# Fitting a nanobody to a thioredoxin surface

How does a binder grip a surface made largely of loops? On this thiol-disulfide isomerase/thioredoxin from Castellaniella, the site combines greasy side chains (W59, I114, L127), exposed backbone around G124 to G126, and charges at R65 and E146. A partner must cover the hydrophobic parts while satisfying any polar groups it buries.

Target sequence: MHAVSLATLGLAAGARGAAASMLPADPVFGRTFADLQGRDQALSAYVGRPVLMNFWASWCAPCVREMPLLETLHQRHPDLAVLGLAIDTQANVERFLKKVQVSYPLLLTGTQGIPLMRELGNKGGGLPFTLLFDRRGRVADSVMGELRPDDIEVRLGQIL

Starting nanobody: QVQLQESGGGLVQAGGSLRLSCAASGRTSSIILMGWFRQAPGTEREFVAAILVASGPTYYADSVKGRFTISIDKAKNTVYLQMNSLKPEDTAVYYCAAFGSITKYNLKLYWGQGTQVTVSS

Numbering is sequential along each chain, with no antibody scheme. Every structure and binding effect here is a computer prediction, not a measurement. Each candidate mutates the baseline, the best nanobody so far.

## 1. Y59F + K104R + Y105F

Computed binding goes down sharply. The binder's Y59, in CDR2, lies against target T89 and hydrogen-bonds to N92, which a phenylalanine ring cannot do. In CDR3, K104 and Y105 make backbone hydrogen bonds to target R65 and E146. The candidate has no reliable pose, so the lost hydroxyl at 59 is only a suspect.

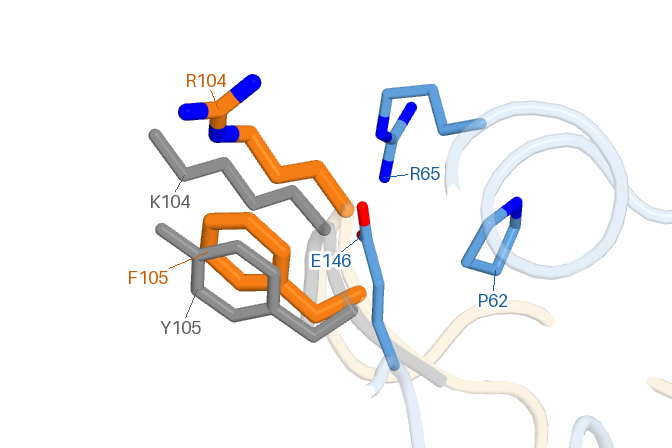
Y105F and K104R near target P62, R65 and E146, with old side chains gray, new ones orange and target residues blue. These views use one predicted model apiece and draw its polar contacts as dashes; the discussion ignores those that don't recur across predictions.

## 2. L52I + Y105M

This pair is expected to hurt. The nanobody docks differently: its CDR2 residue 52 moves from target W59 to I114, while M105 gives up the bond to E146 and merely grazes G110, T111 and Q112. Either mutation could drive the shift.

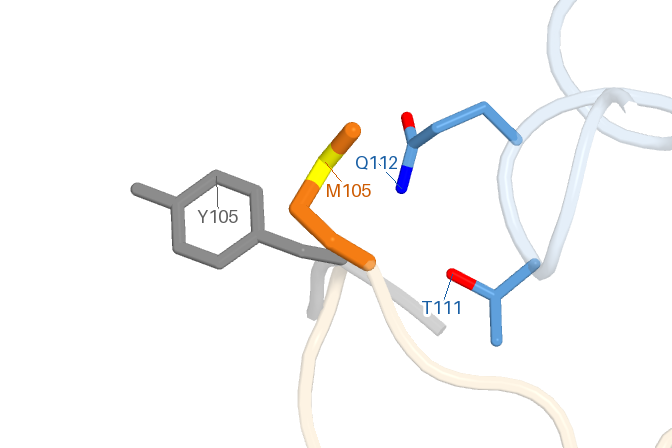
Y105M near target T111 and Q112, with the old binder laid onto the new pose.

## 3. Y105L + L107H

Computed binding goes down steeply, and no dependable pose emerges. The binder's L107, in CDR3, rests on target W59, C60 and P62 and pairs backbones with L127. Polar histidine plausibly suits that greasy patch poorly, though Y105L also removes a ring from target E146.

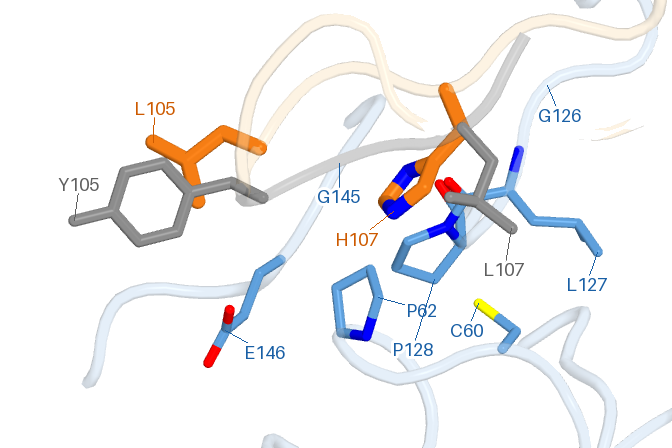
L107H and Y105L laid onto the earlier pose, near target C60, P62, L127 and E146.

## 4. N106L + L107R

These mutations are expected to hurt badly, and the docking becomes uncertain. The binder's N106 only brushes target P62, L127, P128 and G145. The likelier culprit is R107, which would bring a charge to the hydrophobic patch that leucine covers.

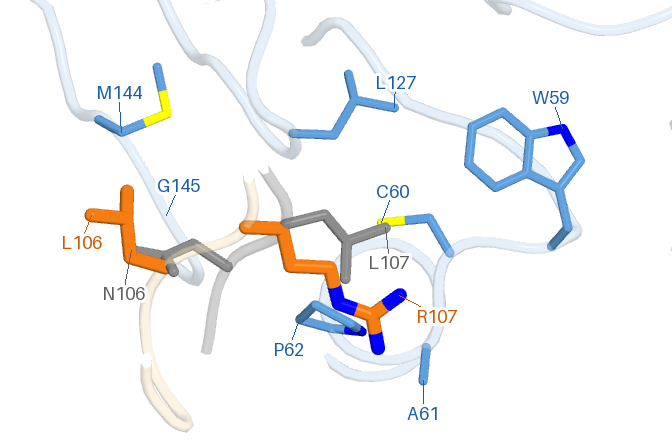
L107R and N106L laid onto the earlier pose, near target W59, C60, P62 and L127.

## 5. P57T + F99Y + N106S

Computed binding goes up, and all three mutations enter the baseline. In CDR3, Y99 keeps phenylalanine's contacts with target W59, I114 and L127, adds G125, and hydrogen-bonds to that glycine's backbone. Tyrosine seems well suited to a place where greasy side chains meet exposed backbone.

Binder position 57, in CDR2, still has no steady contact, and S106 touches as lightly as asparagine. F99Y is thus the most visible explanation, but it is not tested alone.

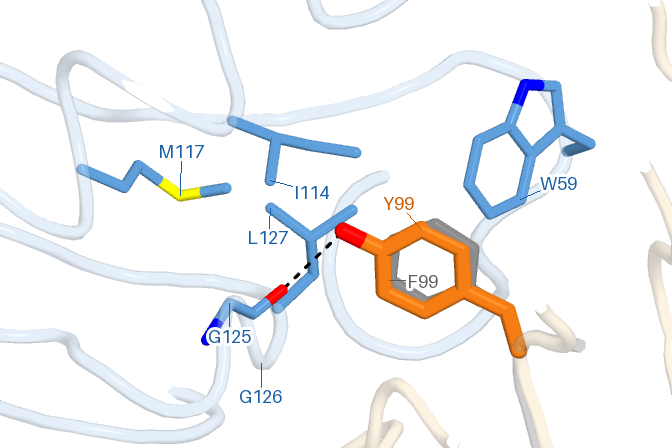
F99Y among target W59, I114, G125 and L127.

## 6. Y105D + S106N

The two changes are expected to hurt. Binder D105 keeps the backbone bond to target E146 and gains salt bridges to R65 and R148, but it also sits close to E146's negative charge. Repulsion and the cost of stripping water from aspartate may outweigh the gains. N106 remains a light contact, now reaching target M144 too.

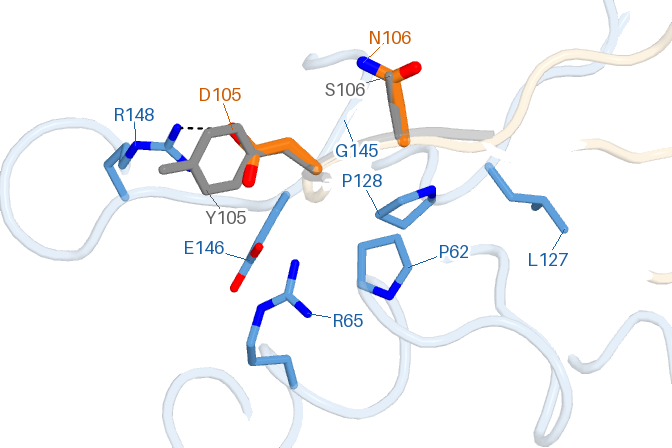
Y105D and S106N near target R65, G145, E146 and R148.

## 7. Y105L + L107Y + L109I

A large drop in computed binding follows, with no trustworthy pose. The binder's L109, in CDR3, normally nestles against target I114 and G125. Isoleucine branches closer to the backbone and Y107 is bulkier than leucine, so shape may be the problem, although the Y105 ring is lost too.

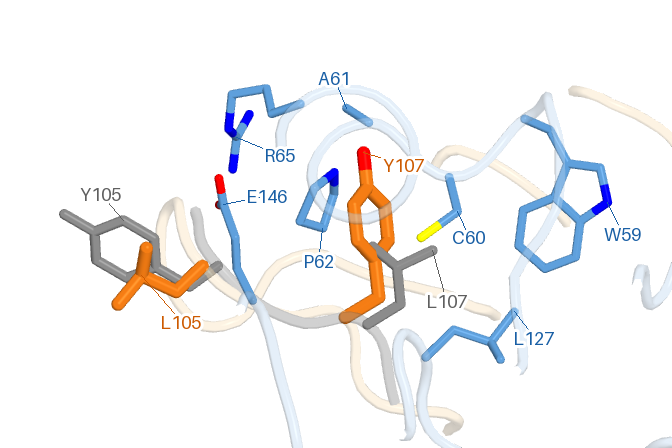
L107Y and Y105L near target W59, C60, L127 and E146.

## 8. L33G + K104L + S106V

Computed binding goes far down. In CDR1, glycine loses the contact that L33 makes with target W59. Binder L104 retains the backbone bond to target R65, and V106 gains packing against M144 and G145. Uncovering the tryptophan is the most apparent cost.

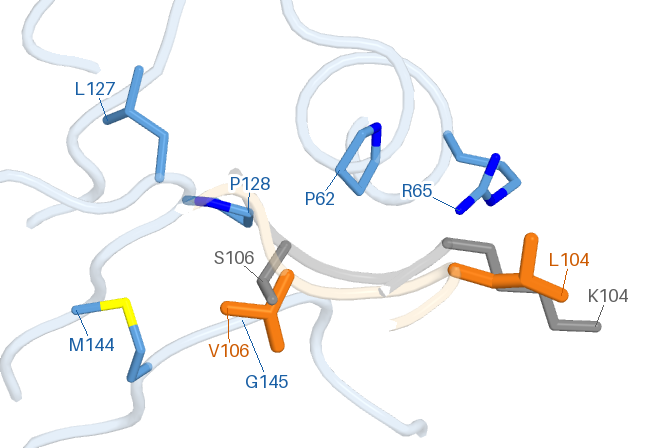
S106V and K104L near target R65, M144 and G145.

## 9. K104Y + S106W + L109H

This combination is expected to hurt greatly, and its placement is unresolved. It puts large rings at binder 104, by target R65, and at 106, where serine makes only glancing contact. Histidine also replaces the leucine against target I114. Crowding or misplaced polarity could be responsible.

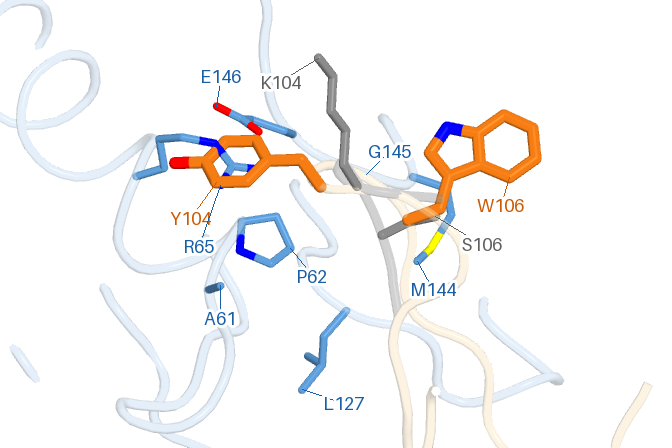
K104Y and S106W laid onto the earlier pose, near target P62, R65, M144 and G145.

## 10. L33Y + L107P + L109M

Computed binding goes down heavily, leaving no credible pose. Three leucines that cover target W59, C60 and I114 change together. Proline also lacks an amide hydrogen, so it could disrupt the backbone pairing between binder 107 and target L127.

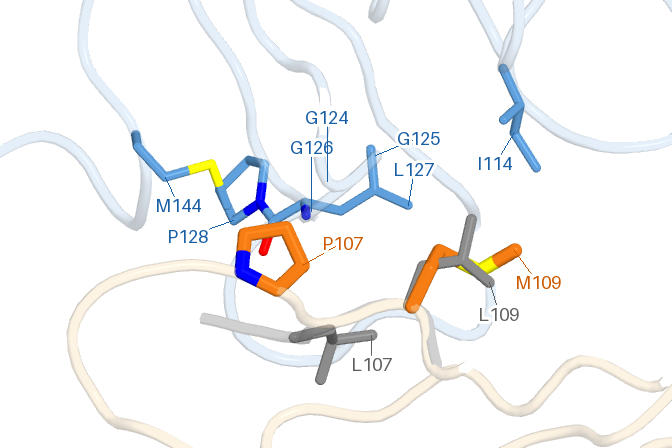
L107P and L109M laid onto the earlier pose, near target I114, G125 and L127.

## 11. L33E + K104E

Two glutamates are expected to hurt severely, and the complex cannot be placed with confidence. E104 might seem a match for target R65, but the existing bond there uses backbone. E33 would replace hydrophobic cover on target W59 with a charge that prefers water.

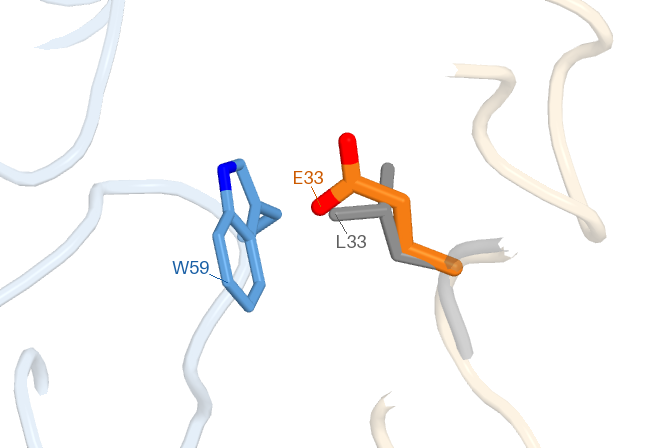
L33E laid onto the earlier pose, beside target W59.

## 12. L52T + L109Y

Computed binding goes down markedly, again without a settled pose. Threonine offers target W59 less nonpolar surface than the binder's L52, while tyrosine may be too large for L109's place against target I114 and G125. The two effects cannot be separated.

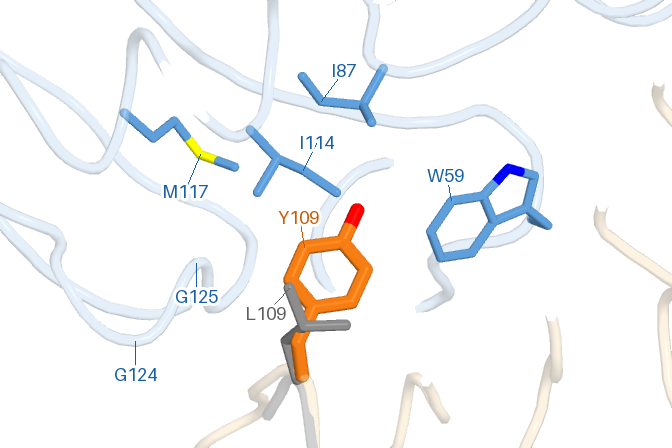
L109Y laid onto the earlier pose, near target W59, I114 and G125.

## 13. L33M + K104E + S106N

This trio is expected to hurt. Binder M33 still covers target W59, E104 keeps the backbone bond to R65, and N106 skims the same residues as serine, so the contacts do not explain the loss. Candidate 11 shares K104E and fares worse, suggesting that position 33 tolerates methionine better than glutamate.

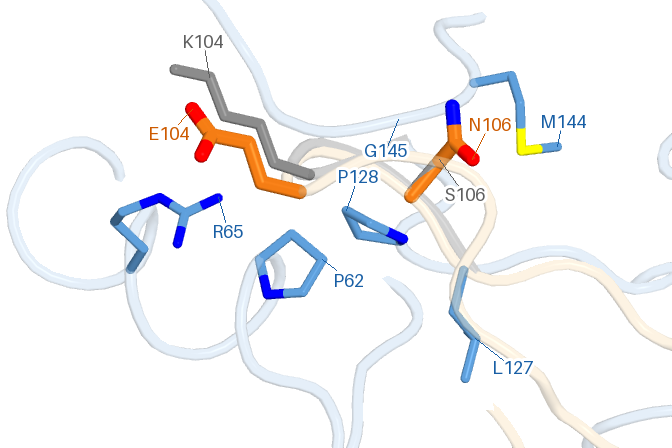
S106N and K104E near target P62, R65, L127 and G145.

## 14. L52P + S106T

Computed binding is essentially unchanged, and the baseline stays. Proline at binder 52 loses contact with target W59, but the binder's I32 now leans on that tryptophan, and T106 settles against target M144 and G145. These gains may offset the loss, so L52 looks replaceable in this setting.

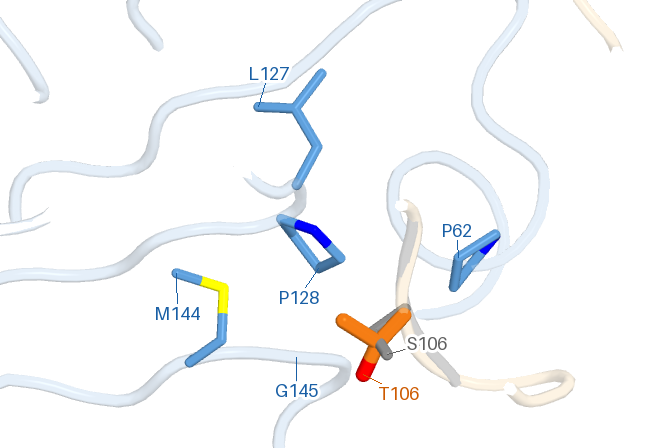
S106T near target P128, M144 and G145.

## 15. Y105H + L109F

Computed binding goes down a long way, with no convincing pose. Histidine shrinks the binder ring that lies on target E146, and phenylalanine puts a rigid ring where leucine meets target I114. Hydrophobicity alone may not suffice at 109, though Y105H clouds that reading.

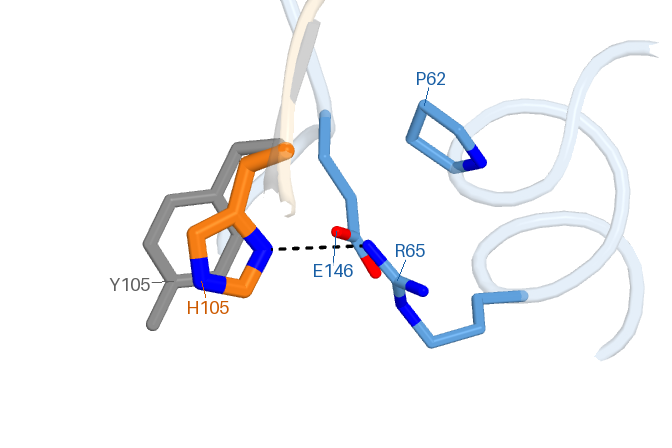
Y105H near target P62, R65 and E146.

## 16. L33F + Y59L + S106N

These changes are expected to hurt a great deal. Binder F33 still meets target W59, and N106 remains peripheral. The clearest difference is at binder 59, where leucine loses the hydrogen bond to target N92 and scarcely reaches it or T89, suggesting that tyrosine's length and hydroxyl matter.

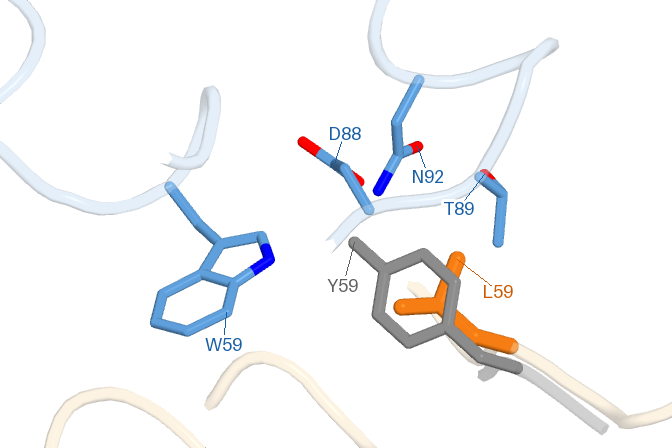
Y59L near target D88, T89 and N92.

## 17. Y59F + L109K

Computed binding goes down drastically, and the pose is uncertain. As in candidate 1, binder 59 loses the means to hydrogen-bond with target N92. Lysine at 109 would also set a charge beside target I114, so either mutation could account for the result.

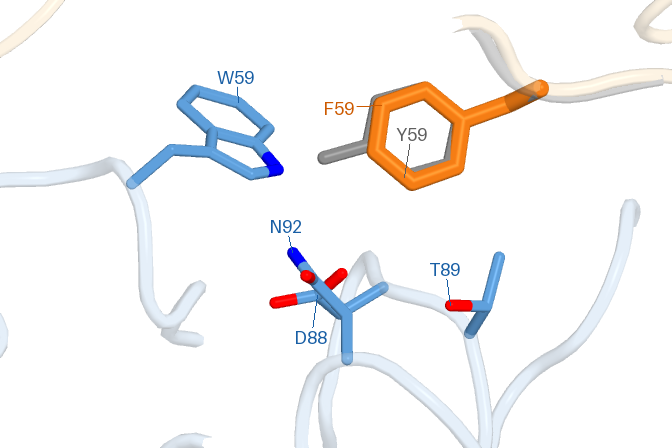
Y59F laid onto the earlier pose, near target D88, T89 and N92.

## 18. I102A + T103S

This pair is expected to help, and it joins the baseline. Neither CDR3 position has a steady target contact before or after, so contacts do not explain the gain. Smaller side chains might let the loop adopt its bound shape more easily.

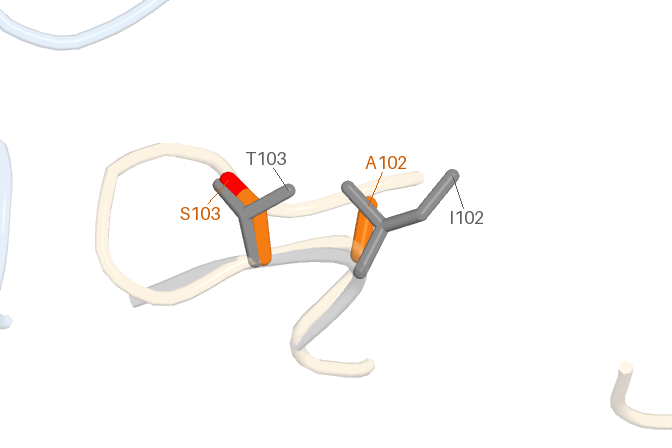
I102A and T103S, with no target residue close enough to be drawn.

## The resulting design

The best design is candidate 18, carrying P57T + F99Y + I102A + T103S + N106S. Its computed binding is far above the starting nanobody's, and its interface is predicted with confidence.

Final nanobody: QVQLQESGGGLVQAGGSLRLSCAASGRTSSIILMGWFRQAPGTEREFVAAILVASGTTYYADSVKGRFTISIDKAKNTVYLQMNSLKPEDTAVYYCAAYGSASKYSLKLYWGQGTQVTVSS

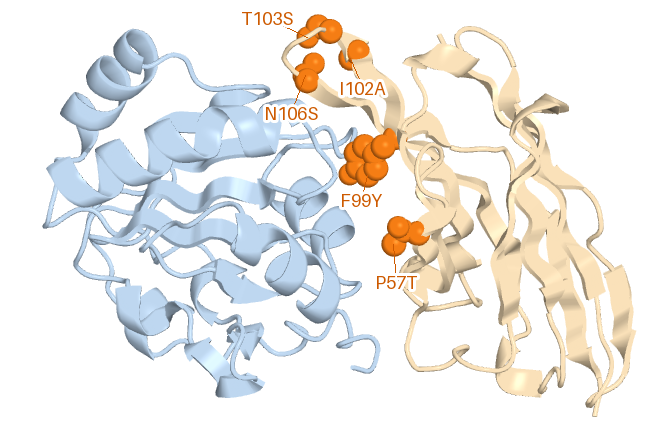
The final complex, with the target pale blue, the binder pale orange and side chains that differ from the start as orange spheres.

## What this target wants

The predictions favor hydrophobic cover on target W59, supplied by binder L33, Y99, L107 and, more dispensably, L52. Target I114 is covered by Y99, L109 and framework F37, while framework F47 rests on target T111. Leucine looks safest at binder 33, 107 and 109: every candidate replacing one loses computed binding, although always alongside other mutations.

Polar contacts surround this core. Tyrosine is favored at binder 59, bonding to target N92, and at 99, bonding to the backbone of G125. Binder K104, Y105 and L107 make backbone hydrogen bonds to target R65, E146 and L127, and no candidate replacing these residues matches its baseline. Small side chains appear to suit binder 102, 103 and 106.

The predictions argue against charges or extra bulk in place of the core leucines, proline at 107, and removing the hydroxyl at 59. They also caution against an acid at 105, where new salt bridges come with a like charge next to target E146.